Engineer: The target is a stress-response A/B barrel domain-containing protein from Actinomycetes: MIYHGNRFTFRPGVPREQLDQALESLRNQGRAIPSVRSFVVGRDHGGEFEWGATFVIDDLDGYWEYLVHPSHLHTDRVGLPLVDRFESFDITDDPDPEFGAKVAALHRRRFESDPELTALITGLGSYTGSGAPAPRQG

The starting nanobody is: DVQLQESGGGLVQAGGSLRLSCAASGSVDEFEIMGWWRQAPGKEREFVARILKSGSTLLADSVKGRFTISIDSAENTLALQMNRLKPEDTAVYYCFAILLDMYWGQGTQVTVSS

The predicted pose of the binder on its target:
Amino acid sequence: MIYHGNRFTFRPGVPREQLDQALESLRNQGRAIPSVRSFVVGRDHGGEFEWGATFVIDDLDGYWEYLVHPSHLHTDRVGLPLVDRFESFDITDDPDPEFGAKVAALHRRRFESDPELTALITGLGSYTGSGAPAPRQG
Amino acid sequence: DVQLQESGGGLVQAGGSLRLSCAASGSVDEFEIMGWWRQAPGKEREFVARILKSGSTLLADSVKGRFTISIDSAENTLALQMNRLKPEDTAVYYCFAILLDMYWGQGTQVTVSS
């Protein structure tokens, strides 16, 4: 079982209608992607981010379905341009010590296959966590 | 530009079997996801089954143990074997395929009589 999630903060001045559309597109992912058992999309409390989404996914095969599903690609296209700071996380009871590397590899495979997506994520003010590219070296 | 064509629908008595096929204009082995949704009259579309490029399958709880999804690379088709059919399985069954975009077939009618 994988609890995949994102925390994010919108850019200043995003019209409420576009914000609401982006949030609803996240809820549509939870309804449309078969591997997603349950989901929550809402305000993020207690930390530095404003909003978040959490998706419960069975396994890494379902994770790949989630990543490449058109409803996820749609959210990326309409939502990522509105986002300034973005964090991903993956919490799992899978004991595989390679689990984190496998998740990172799935994200890298997705980014390498879609130049439009790569351009969208480079437009973020920050992108950290389990799905993020490797940090730059000083 | 992907064309999907379903076949194999029809009328069957409860307890019977049908095998649906979905032919694709491209190679079925290139899609990340292929599968089936269904829609009964007056209802929203309902997930039935999907198969990933890796071979991993997922079926809806309502059809588990009765339906099997597979890809036949030699015939270049996606198949749905439907056994122990019930009247509530009556619907139009739609094939779908995903690469970057989602593609749908036109649907095939399955009617299960009691």
């Amino acid at each position: 079982m994988i609890y995949h999630g994102n925390r994010f903060t919108f850019r200043p001045g995003v019209p409420r209608e576009q914000l609401d559309q982006a949030l609803e597109s996240l809820r549509n992912q939870g309804r449309a992607i078969p591997s997603v058992r349950s989901f929550v999309v809402g305000r993020d409390h207690g930390g530095e981010f404003e909003w978040g989404a959490t998706f419960v996914i069975d396994d890494l095969d379902g994770y790949w379905e989630y990543l490449v599903h058109p409803s996820h690609l749609h959210t990326d296209r309409v939502g990522l341009p509105l986002v300034d700071r973005f964090e991903s996380f993956d919490i799992t009871d899978d004991p595989d010590p390679e689990f984190g590397a496998k998740v990172a590899a799935l994200h890298r495979r997705r980014f390498e296959s879609d130049p439009e997506l790569t351009a969208l994520i480079t437009g973020l003010g920050s992108y950290t966590g389990s799905g993020a590219p490797a940090p730059r070296q000083g | 530009d992907v064309q999907l064509q379903e076949s194999g629908g029809g009328l069957v008595q409860a307890g019977g079997s049908l095998r649906l096929s979905c032919a694709a204009s491209g190679s079925v082995d290139e899609f990340e996801i292929m599968g089936w949704w269904r829609q009964a009259p007056g209802k929203e579309r309902e997930f039935v089954a999907r198969i990933l490029k890796s071979g991993s399958t997922l079926l809806a709880d309502s059809v588990k143990g009765r339906f099997t999804i597979s890809i036949d690379s030699a015939e270049n088709t996606l198949a749905l074997q439907m056994n122990r059919l019930k009247p509530e399985d009556t619907a139009v069954y739609y094939c779908f395929a995903i690469l970057l975009d989602m593609y749908w077939g036109q649907g095939t009618q399955v009617t299960v009589s009691s």

Analyst: Every structure and effect on binding here is computed rather than measured.

Engineer: Numbering each chain sequentially, do the replacements I33N, S56R and L58M hurt the nanobody's binding?

Analyst: Yes, predicted binding suffers badly. In the baseline, binder I33 in CDR1 rests against target E65 and V68. In CDR2, S56 hydrogen-bonds to target D61 and L58 lies against target P34. The mutant cannot be placed reliably, so its contacts are unknown.

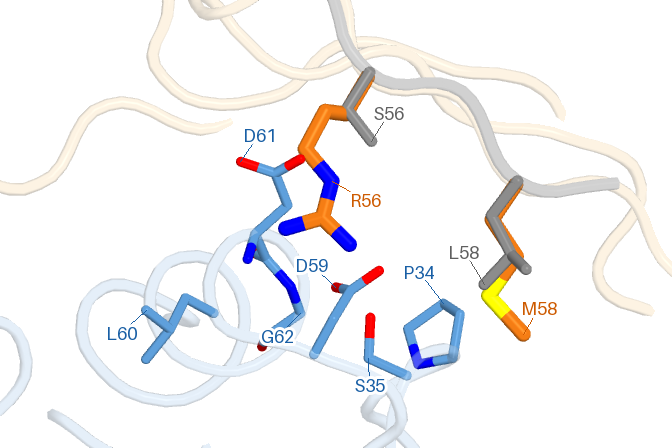
L58M and S56R overlaid on the baseline pose, with old side chains gray, new ones orange and target residues, including P34, S35 and D61, blue. Dashes in these pictures mark polar contacts in a single prediction; some don't hold up in repeat predictions, and the text doesn't count them.

Engineer: Do I33L and D101N cost us anything in binding?

Analyst: Yes, much of the predicted binding is lost, and no dependable pose emerges. Binder D101 in CDR3 only grazes target P70 in the baseline. Leucine keeps I33's hydrophobicity but branches differently, so shape may matter against target E65 and V68, though D101N could also contribute.

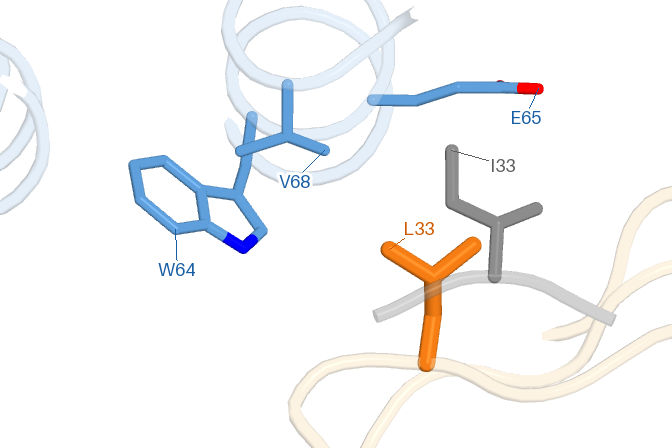
I33L beside target W64, E65 and V68.

Engineer: Explain whether the I33G, S56G, L100Y mutant gains or loses affinity.

Analyst: It loses predicted affinity heavily, and its placement is uncertain. The glycines remove side chains that meet target E65, V68 and D61, and may loosen the loops. Tyrosine adds bulk in CDR3, where binder L100 just brushes target L73 and D114.

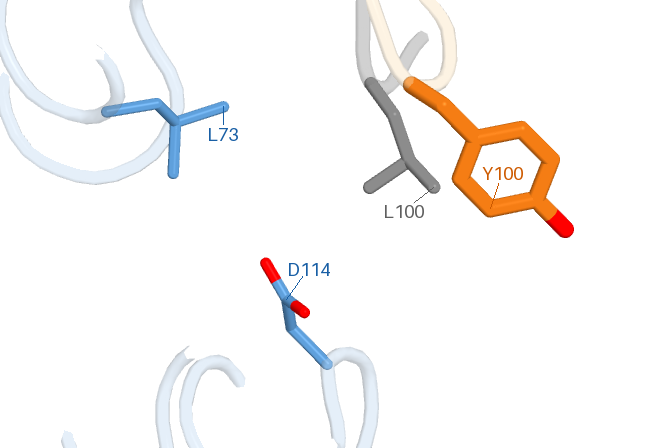
L100Y overlaid on the baseline pose near target L73 and D114.

Engineer: Is binding enhanced by E32Y, R50K and D101Y?

Analyst: No, it is predicted to be greatly diminished, with no trustworthy pose. Binder E32 in CDR1 hydrogen-bonds to target W64 and forms a salt bridge with target R109, which tyrosine cannot make. Binder R50 in CDR2 hydrogen-bonds to target S35 and pairs with target E65. Lysine keeps the charge but may be unable to engage both.

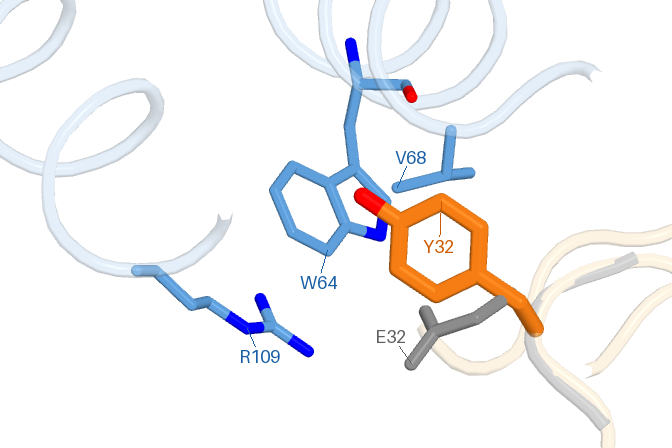
E32Y overlaid on the baseline pose near target W64, V68 and R109.

Engineer: Following I33M and I98M, how does the binder compare with the baseline?

Analyst: It is predicted to bind worse. Binder M33 keeps target E65 but loses V68. In CDR3, M98 reaches target V68 and H69 as well as P70, which isoleucine already meets. That wider reach may not repay the lost contact and methionine's greater flexibility.

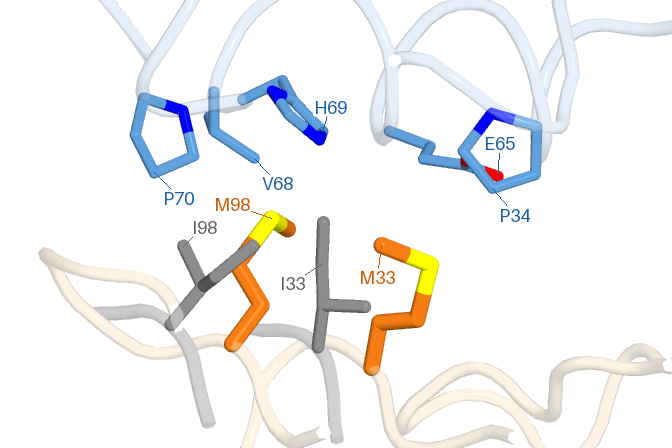
I98M and I33M beside target E65, V68, H69 and P70.

Engineer: Do E32K, R50M and L100I hurt binding?

Analyst: Yes, modelled binding drops steeply, leaving no reliable pose. E32K puts a positive charge where the binder faces target R109, and R50M removes the partner of target E65. Losing those salt bridges plausibly matters more than reshaping the binder's peripheral L100.

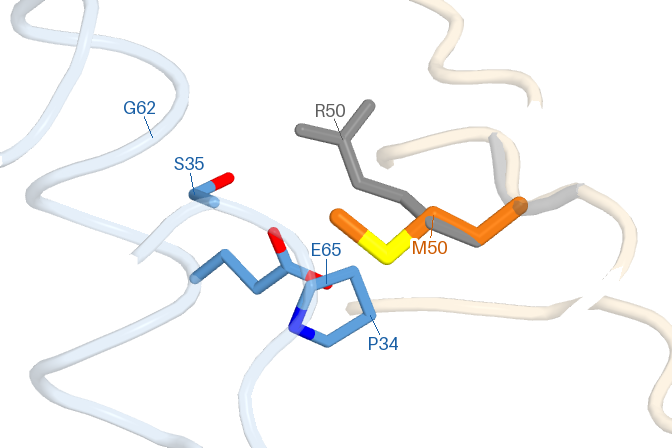
R50M overlaid on the baseline pose near target P34, S35 and E65.

Engineer: Is there a binding cost to V28I, I98V and M102E?

Analyst: No, predicted binding improves, and this becomes the baseline. Binder position 28 has no steady target contact either way, and CDR3 positions 98 and 102 still lie against target P70. Binder I33 gains contact with target H69. Perhaps the smaller valine lets the loops settle differently, but no replacement is isolated.

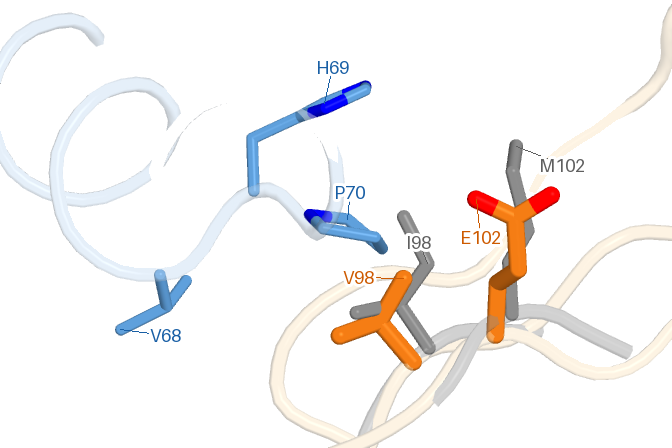
I98V and M102E beside target V68, H69 and P70.

Engineer: Does the F96W, V98M mutant gain or lose affinity against that baseline?

Analyst: It loses a great deal of predicted affinity and has no settled placement. In the baseline, binder F96 skims target H69 and V98 meets target P70. Enlarging both may crowd CDR3 against this patch.

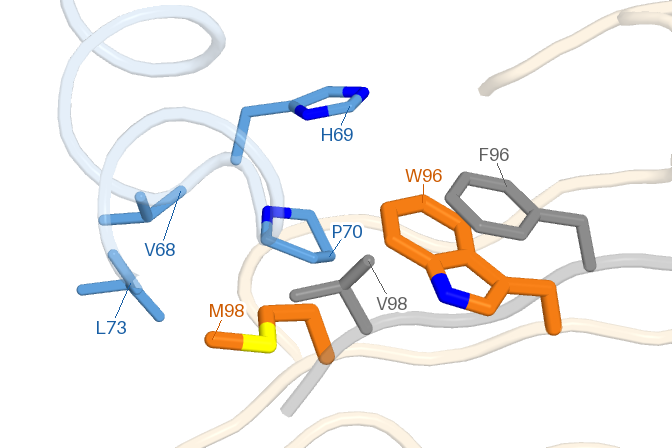
V98M and F96W beside target V68, H69, P70 and L73.

Engineer: Do E32Y, R50K and S54Y enhance binding?

Analyst: No, computed binding is sharply diminished, and the pose is unresolved. The first two again alter the binder's links to target W64, R109, S35 and E65. S54Y adds a ring where CDR2 only grazes target D61. The recurrence of E32Y with R50K casts suspicion on that pair without separating them.

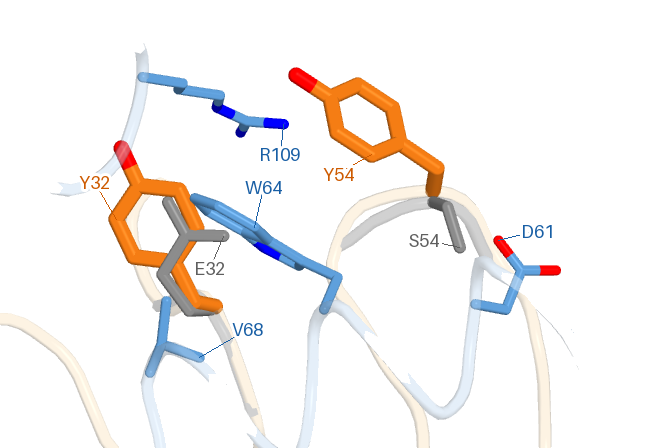
E32Y and S54Y overlaid on the baseline pose near target D61, W64 and R109.

Engineer: After E32D, L52E and V98L, how does binding compare?

Analyst: It is predicted to be far worse, with no dependable pose. Aspartate keeps E32's charge but may fall short of target W64 and R109. Binder L52 in CDR2 lies against target D61 and E65, which would probably repel glutamate. V98L adds bulk beside target P70.

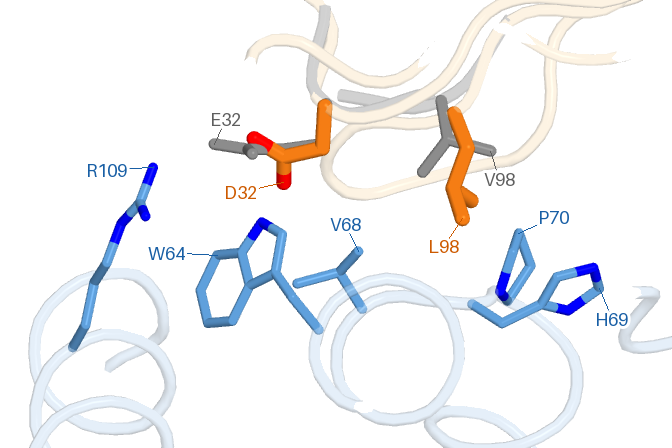
E32D and V98L overlaid on the baseline pose near target W64, P70 and R109.

Engineer: Do D29S and L58K hurt binding?

Analyst: No, they help predicted binding, and both join the baseline. Binder K58 keeps leucine's contact with target P34, adds target S35 and forms a salt bridge with target D58. Lysine seems to suit this loop, offering a hydrocarbon stem and a charged tip. Binder position 29 has no steady contact before or after, though removing its charge could contribute.

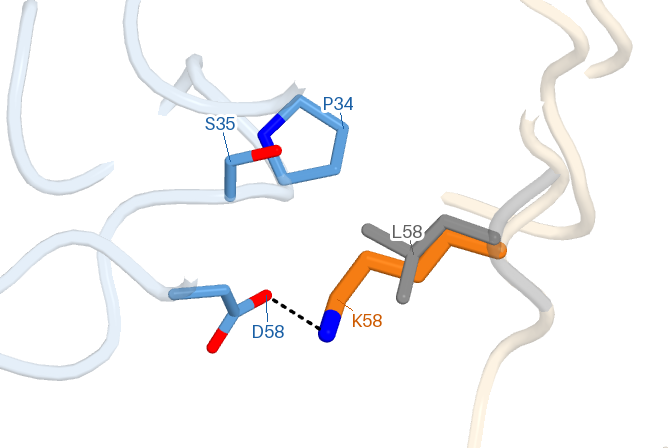
L58K beside target P34, S35 and D58.

Engineer: Do L99N and L100G cost us any binding?

Analyst: No, modelled binding rises, and both are carried forward. Binder position 99 has no steady contact in either form. L100 rests against target D114 in the baseline, whereas G100 only brushes target L73. Binder K53 also no longer sits close to target R109, which may relieve repulsion between positive charges. The replaced residues' own contacts don't explain the gain.

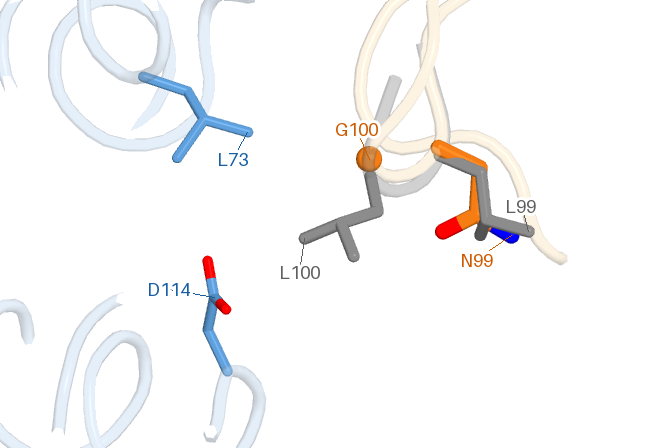
L100G and L99N with target L73 and D114.

Engineer: Explain whether R50K, S54D and S56D raise or lower affinity.

Analyst: They lower predicted affinity severely, and the mutant cannot be placed reliably. Binder S56 contacts target D61 and S54 grazes it, so the aspartates probably bring like charges together. Lysine may also fail to reproduce binder R50's contacts with target P34, S35 and E65.

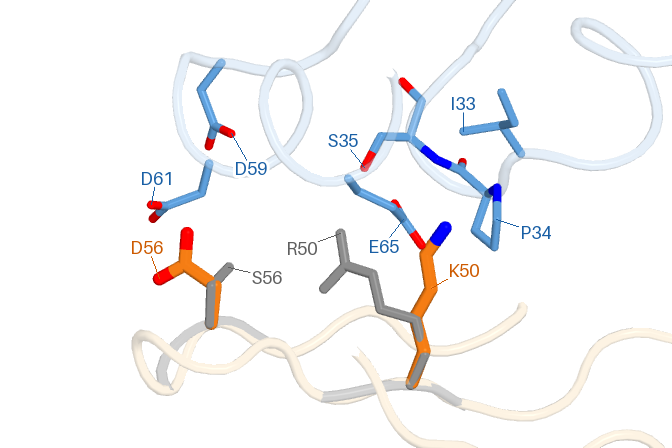
R50K and S56D overlaid on the baseline pose near target S35, D59, D61 and E65.

Engineer: Is binding enhanced in the E32R, R50H, G100A mutant?

Analyst: No, it is expected to be much weaker, and no convincing pose emerges. E32R reverses the charge facing target R109. Histidine, shorter than arginine and mostly neutral, is probably a poor partner for target E65. G100A adds a methyl group near target L73, with an effect that can't be separated.

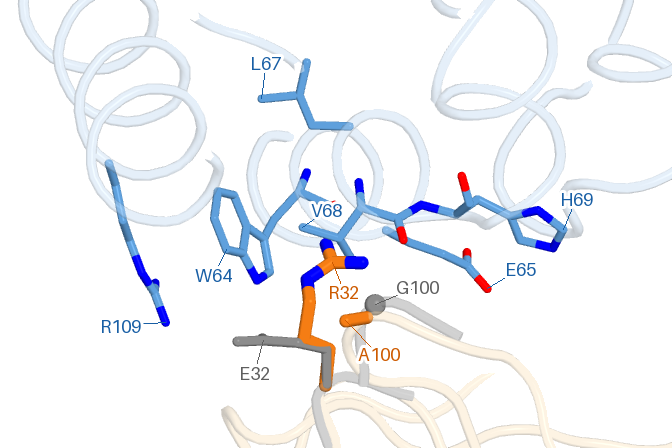
E32R and G100A overlaid on the baseline pose with target W64, V68 and R109.

Engineer: Following K58L and V98I, how does the binder compare with the baseline?

Analyst: It is predicted to bind far worse. Both restore starting residues. Binder L58 keeps target P34 but gives up target S35 and the salt bridge to target D58. Binder I98 still meets target P70, while binder I33 loses target H69. This mirrors the earlier gains and supports lysine and valine together, without apportioning credit.

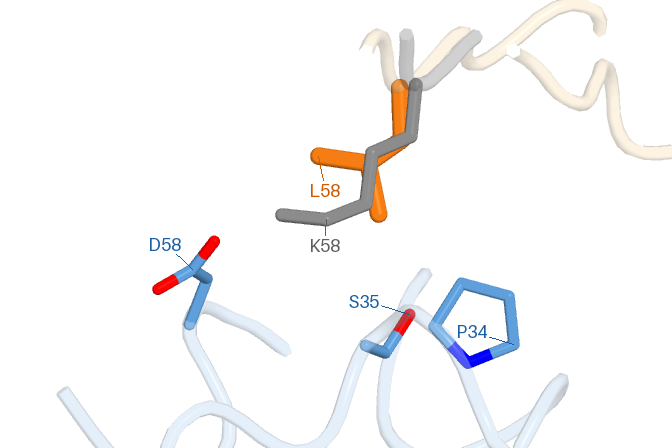
K58L beside target P34, S35 and D58.

Engineer: Which design is best overall?

Analyst: The one carrying V28I, D29S, L58K, I98V, L99N, L100G and M102E. It has a confidently modelled interface and is predicted to bind far better than the start: DVQLQESGGGLVQAGGSLRLSCAASGSISEFEIMGWWRQAPGKEREFVARILKSGSTKLADSVKGRFTISIDSAENTLALQMNRLKPEDTAVYYCFAVNGDEYWGQGTQVTVSS

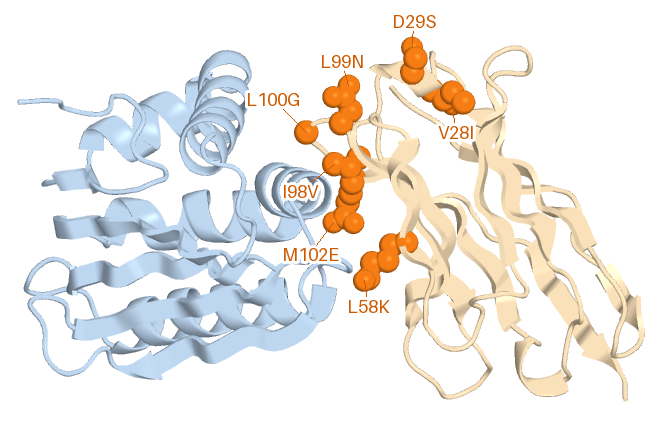
The final complex, with the target pale blue, the binder pale orange and side chains that differ from the start as orange spheres.

Engineer: What does this target want from a binder?

Analyst: The predictions favor glutamate at binder position 32 for target W64 and R109, arginine at 50 for target S35 and E65, and lysine at 58 for target P34, S35 and D58. They favor isoleucine at 33 against target E65, V68 and H69, and a compact valine at 98 against target P70, alongside binder E102. The binder's framework F47 covers target P34, while its uncharged L52 and S56 meet target D61.

They disfavor acids facing target D61, positive charge facing target R109, and extra bulk at binder positions 96 and 98. Even the conservative E32D, I33L and R50K appear only in mutants predicted to bind far worse. Because every mutant combines replacements, each single-position preference remains an inference.